# Shaping a minibinder against an Acetobacter BED-type domain-containing protein

A strand proline marks this site on a BED-type domain-containing protein from Acetobacter. Around it lie arginines, an aspartate and a hydrophobic patch.

Target sequence, possibly a single domain: MVLATDIDVKGTDGVWRPMIVLTALSMKPNDRKARSFRCRECKGHVRLHGPSKSGTMQAHAEHATRWAGCPRSDCYDEHGLCPHPNPAL

Starting 87-residue minibinder: SEEEEIKKKILKLIEKLMELLKKPGKIDEIYKTIHNLYKEIKKLPKHGQQLIQILVEFQPKVEKNPKNEDNEEKIKILRKLEKVANQ

This is the structural model for those sequences.
């Protein structure tokens, strides 16, 4: 699994743009709740996590629905990137 | 060295950001350039985290106010990034 430290964010104009997970986490909570985030690889919806309290996990994005076709998912089957079956639009 | 080549690319990308900020309607190119900067910074063995934190400070300023009125603050952050990259 490749840990996702970057994501796509949907702009107010409907255009997806790259963003660092740390940048997205620095948004005010209400602003972040209003935004859509997706995996840059498979385009599936993601949730954002801050760094773990123990320091063993850096800030990252996790697929809302796990996908074996994405290198950034913990269930990746190693058979190359395939688009998420339920992508963020 | 490889590290020096990465630093040269970083400095060139910072300069590109400063130029893009002077032009209207370049929001997509600015976001792409920030991301290219992030990818280069991740290659650095030292100081990468400090540079990432400055970049994280910069990007929200672009999103909240794309107009030229805040360019002085945005340029100040980019000068800080440039200074740290040269260390």
């Amino acid at each position: 699994m490749v840990l996702a430290t970057d994501i796509d964010v949907k702009g107010t104009d409907g255009v997806w743009r790259p963003m660092i997970v740390l940048t997205a986490l620095s948004m005010k909570p209400n602003d972040r709740k209003a935004r859509s985030f997706r995996c840059r690889e498979c385009k599936g919806h993601v949730r954002l996590h801050g760094p773990s309290k123990s320091g063993t996990m850096q800030a990252h994005a996790e697929h809302a629905t796990r996908w074996a076709g994405c290198p950034r998912s913990d269930c990746y089957d190693e058979h190359g990137l395939c688009p998420h079956p339920n992508p963020a639009l | 060295s490889e590290e020096e080549e990465i630093k040269k690319k970083i400095l060139k990308l910072i300069e590109k950001l400063m130029e893009l900020l002077k032009k209207p309607g370049k929001i997509d190119e600015i976001y792409k350039t920030i991301h290219n900067l992030y990818k280069e910074i991740k290659k650095l063995p030292k100081h990468g985290q400090q540079l990432i934190q400055i970049l994280v400070e910069f990007q929200p300023k672009v999103e909240k106010n794309p107009k030229n009125e805040d360019n002085e603050e945005k340029i100040k952050i980019l000068r800080k990034l440039e200074k740290v990259a040269n260390q």

Every structure and binding outcome here came from computation, with no experiment behind it.

The binder met the target through helices 2 and 3. Each variant made swaps in the template, meaning the best binder so far.

## H35F/V56M

On helix 2, H35 hydrogen-bonded to target D6 and lay against P18 and R40; on helix 3, V56 touched target L22. Predicted binding worsened sharply. No reliable complex emerged. Phenylalanine cannot make histidine's hydrogen bond, though the longer methionine may also have hurt.

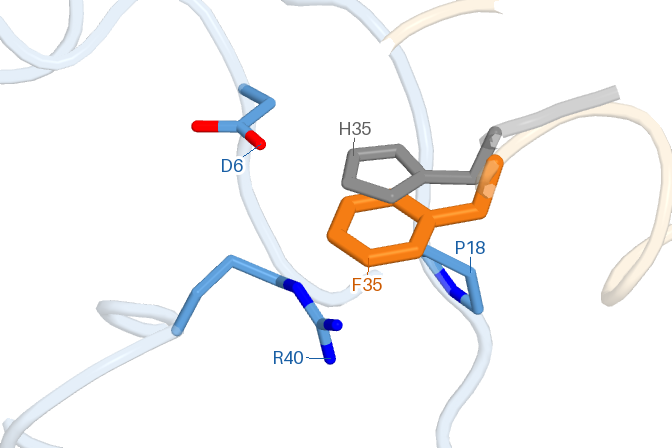
H35F near target D6, P18 and R40, with the old side chain gray, the new one orange and target residues blue. These views use one predicted model apiece and draw its polar contacts as dashes; the text counts only contacts that most of the models share.

## V56F/Q59L

V56 rested on target L22, while Q59, a turn further along, touched target M19 and hydrogen-bonded to T23 and the P18 backbone. The swaps seemed to hurt modelled binding badly. The pose was uncertain, but leucine lacks glutamine's hydrogen-bonding amide, a plausible cost.

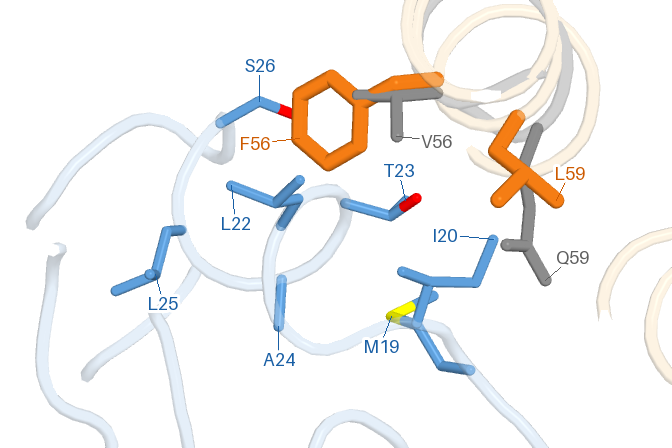
Q59L and V56F overlaid on the template's pose, near target M19, I20, L22 and T23.

## K42M/E63K

K42 on helix 2 grazed target T5, and E63 on helix 3 formed a salt bridge with target R35. Relative to the template, this was a far poorer predicted binder. It found no dependable placement; lysine at 63 may have repelled the arginine.

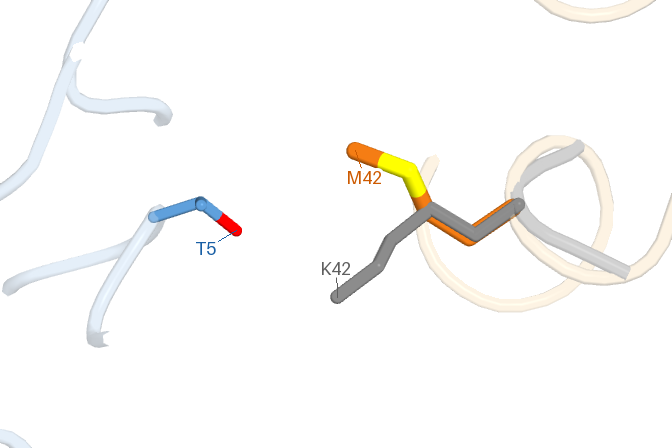
K42M overlaid on the template's pose, near target T5.

## H35R/E63D

H35 sat among target D6, P18 and R40, and E63 paired with target R35. Computed binding showed a large decrease, leaving no trustworthy contacts. Arginine might have repelled target R40, and the shorter aspartate might have fallen short of R35.

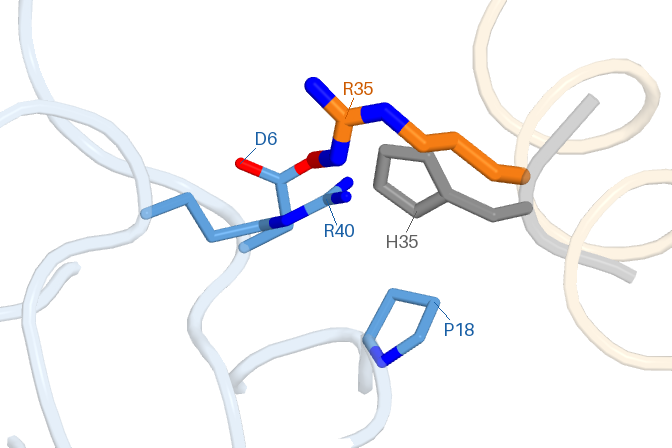
H35R beside target D6, P18 and R40.

## D28N/Q59R

D28 on helix 2 made a salt bridge with target R17; Q59 hydrogen-bonded to target P18 and T23. Following the swaps, the modelled complex was much less stable. Its geometry was unresolved, but removing an acid and adding a base probably suited this arginine-rich site poorly.

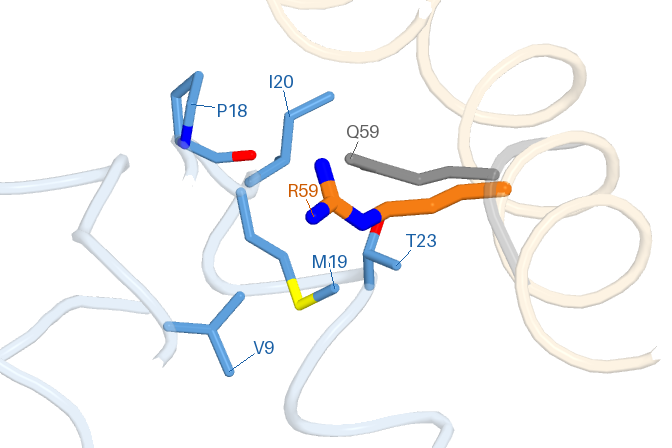
Q59R overlaid on the template's pose, near target P18, M19, I20 and T23.

## D28I/H35Q

D28 paired with target R17, and H35 contacted target D6, P18 and R40. Predicted binding fell steeply. Q35 kept the D6 hydrogen bond and P18 contact but left R40, and I28 had no stable partner. Binder Y38 and Q59 gained hydrogen bonds to the target backbone, apparently too little compensation.

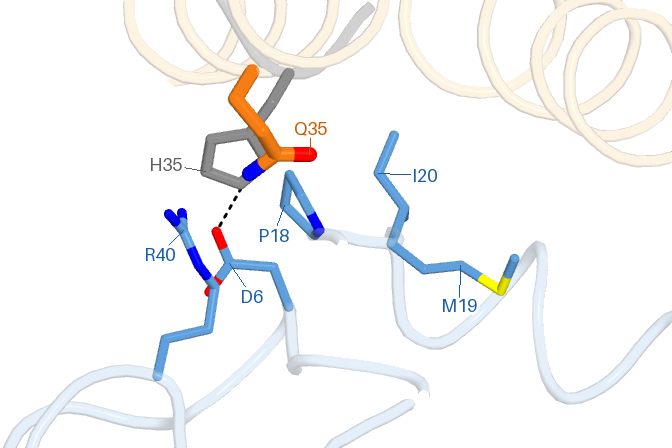
H35Q with target D6, P18 and R40.

## Y38F/E63P

Y38 on helix 2 hydrogen-bonded to target T5 and leaned on I20; E63 bridged to target R35. This pair appeared very damaging to computed binding. No convincing pose remained. Both polar groups were gone, and proline may also have distorted helix 3.

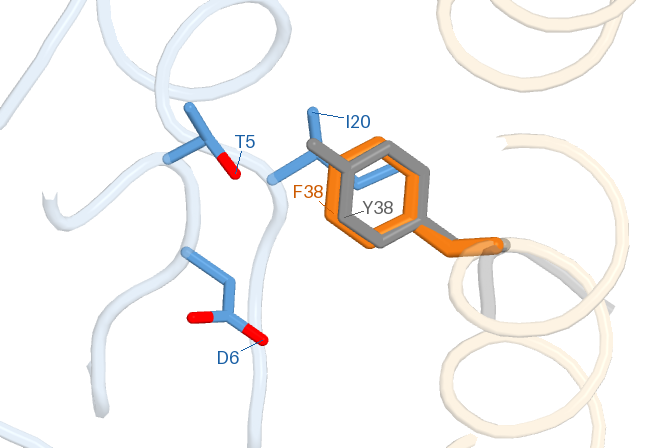
Y38F near target T5, D6 and I20.

## H35Y/Q59K

H35 hydrogen-bonded to target D6, and Q59 to target P18 and T23. Against the template, the variant was predicted to bind far less well. Its placement was doubtful. Tyrosine may have been too bulky, and lysine cannot both donate and accept hydrogen bonds as glutamine does.

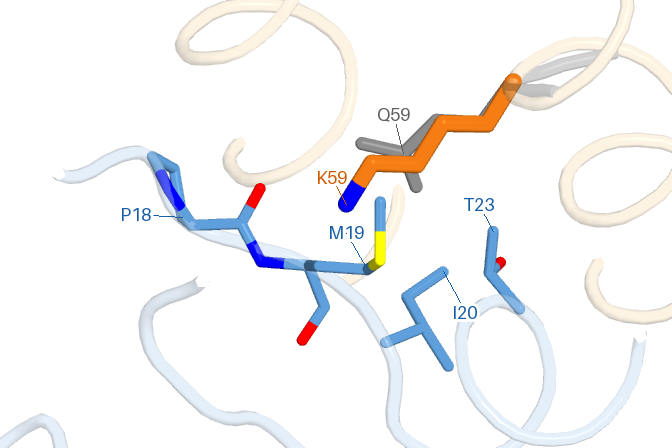
Q59K overlaid on the template's pose, near target P18, M19, I20 and T23.

## E15K/I27E

E15 on helix 1 had no lasting target contact, and I27 on helix 2 only brushed target R17. The computed change in binding was a large drop. Neither new residue engaged the target steadily, while binder E63 gained contact with target M19. These contacts did not explain the loss.

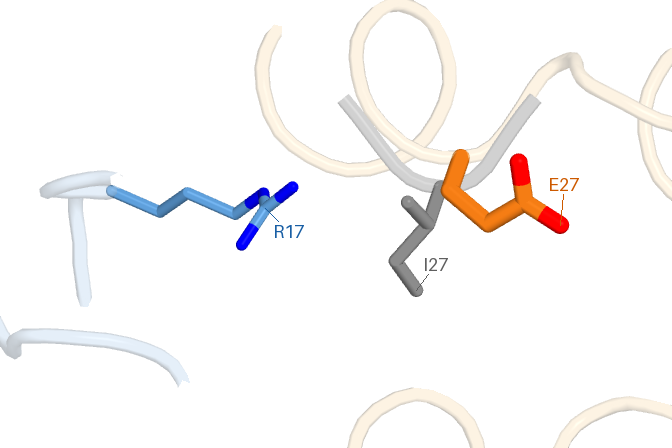
I27E beside target R17.

## I27D/Y31Q

I27 skimmed target R17, while Y31, also on helix 2, lay against it. After the swaps, the predicted complex was far less stable, with no reliable arrangement. Losing the ring may have removed a useful shelf for the arginine, and aspartate tends to weaken helices.

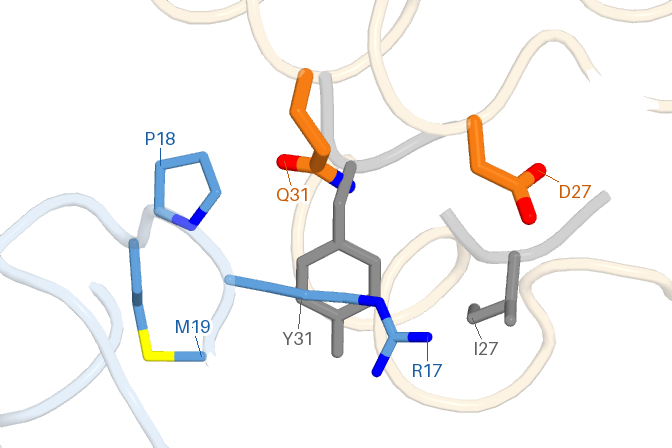
Y31Q and I27D near target R17, P18 and M19.

## I27Q/V56A

I27 lay at the edge of target R17, and V56 met target L22. Modelled binding worsened greatly. The contacts could not be trusted, but alanine offers leucine less hydrophobic surface, and isoleucine may have supported the binder's own fold.

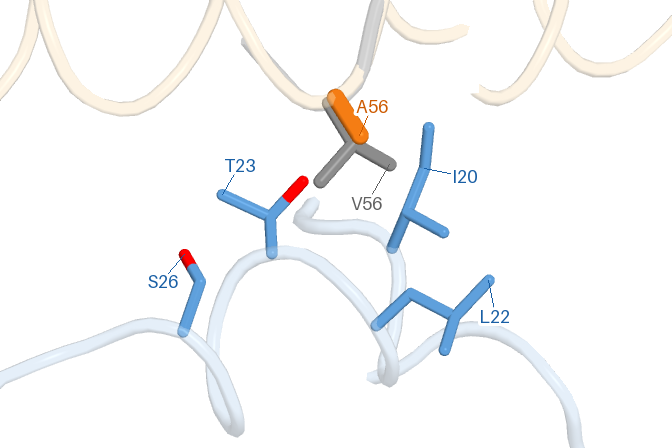
V56A overlaid on the template's pose, near target I20, L22 and T23.

## Y31F/Y38H

Y31 lay against target R17; Y38 touched target I20 and hydrogen-bonded to T5. The swaps seemed to help predicted binding, and this variant became the template.

F31 contacted both target R17 and P18. H38 nestled against target T5 and I20, with its hydrogen bond now going to D6. Binder H35 lost its own hydrogen bond to D6, while binder K42 gained a salt bridge there. On helix 3, Q59 added a hydrogen bond to the target I20 backbone, and E63 reached target M19. Smaller rings may have let the helices settle closer, though neither swap was tested alone.

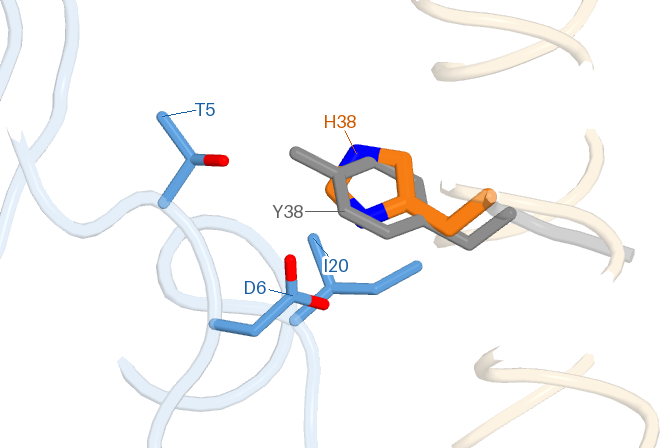
Y38H among target T5, D6 and I20.

## F31L/Q59T

F31 covered target R17 and P18; Q59 touched target M19 and hydrogen-bonded to T23 and the I20 backbone. Compared with the new template, this was a much weaker predicted binder. No clear pose formed. Leucine lacks a flat face, and threonine was probably too short to replace glutamine.

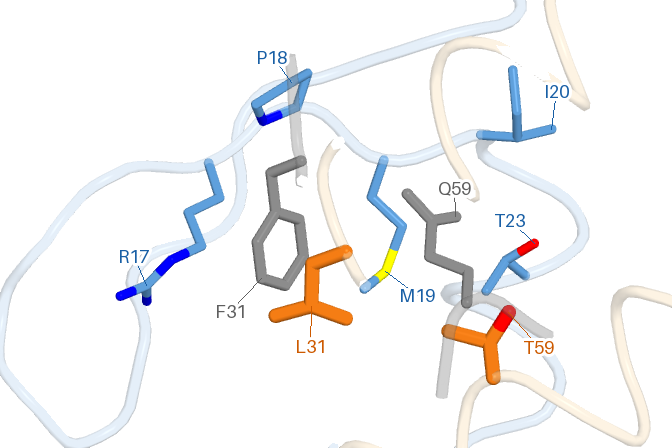
Q59T and F31L with target R17, P18, M19, I20 and T23.

## F31Y/E63N

F31 met target R17 and P18, while E63 lay on target M19 and paired with R35. Computed binding decreased markedly. Y31 kept both ring contacts, whereas N63 held no steady partner. The lost salt bridge and packing were the likelier cause, although the restored hydroxyl could have contributed.

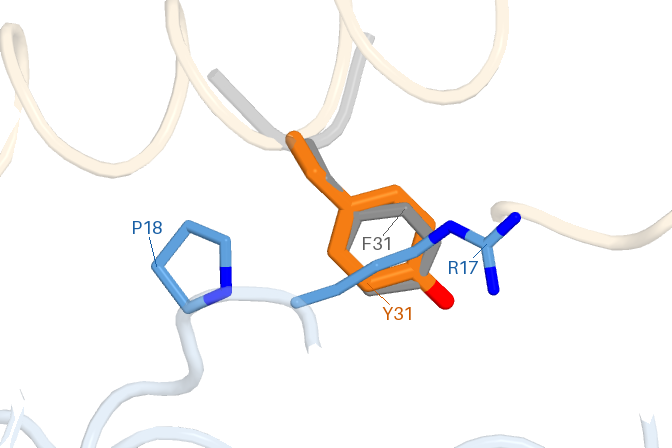
F31Y beside target R17 and P18.

## Q49W/I52F

On helix 3, Q49 made no persistent target contact, and I52 just reached target L22. With these swaps, the modelled complex lost much of its stability. F52 rested on target I20 and L22, while W49 stayed unengaged. The added packing left the result unexplained.

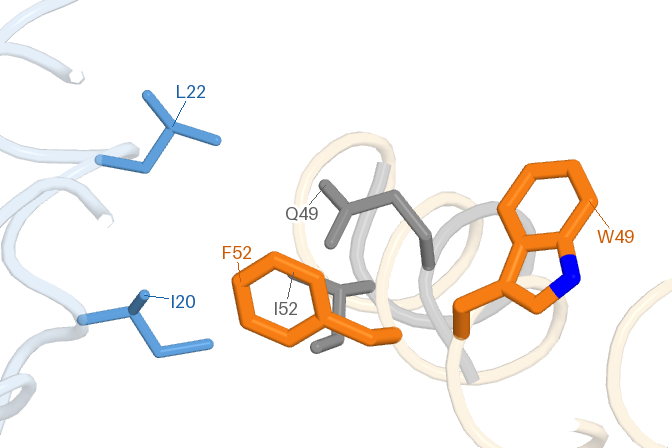
I52F and Q49W with target I20 and L22.

## K32E/K39Q

On helix 2, K32 lightly touched target P18, and K39 had no regular target partner. Predicted binding improved, and both swaps were kept.

E32 lay against target P18 and formed a salt bridge with R40, while Q39 hydrogen-bonded to target D6. Reversing the charge near an arginine plausibly turned repulsion into attraction, but the new hydrogen bond could share the credit.

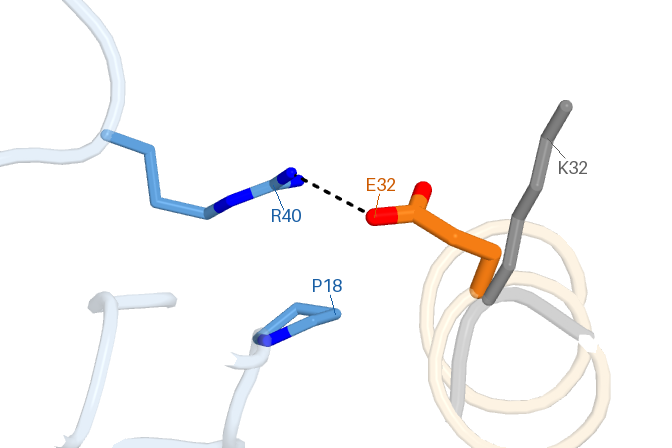
K32E near target P18 and R40.

## The design carrying Y31F/K32E/Y38H/K39Q

The best design overall, predicted to bind far better than the start, was: SEEEEIKKKILKLIEKLMELLKKPGKIDEIFETIHNLHQEIKKLPKHGQQLIQILVEFQPKVEKNPKNEDNEEKIKILRKLEKVANQ

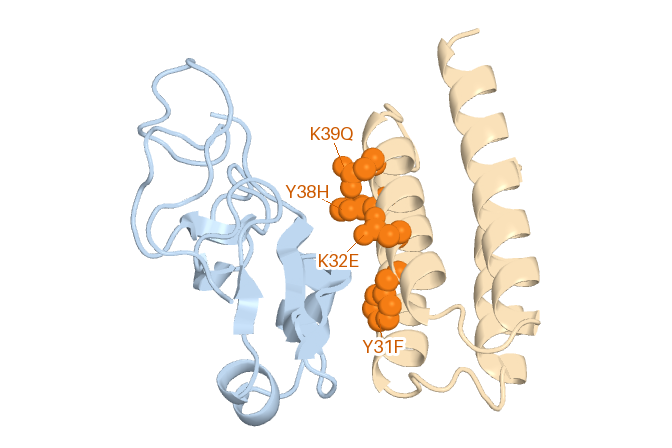
The final complex, with the target pale blue, the binder pale orange and the Y31F/K32E/Y38H/K39Q side chains as orange spheres.

## What the predictions favored

The predictions favored acids facing the target's arginines: binder D28 with R17, E32 with R40, and E63 with R35. Around target T5 and D6 they favored hydrogen-bond donors, supplied by binder H38, Q39 and K42. Rings flanked target P18, with binder F31 also meeting R17, and binder H35 touching D6 and hydrogen-bonding to R40.

On helix 3, the nonpolar L55, V56 and P60 covered target I20, L22 and T23, while the amide of binder Q59 hydrogen-bonded to target T23 and the P18 and I20 backbone.

Because swaps came in pairs, the cautions remain inferences. The predictions argued against removing or shortening the interface acids, replacing binder H35 or Q59, losing the ring at 31, resizing V56, making I27 polar, or adding aromatic bulk at 49 and 52.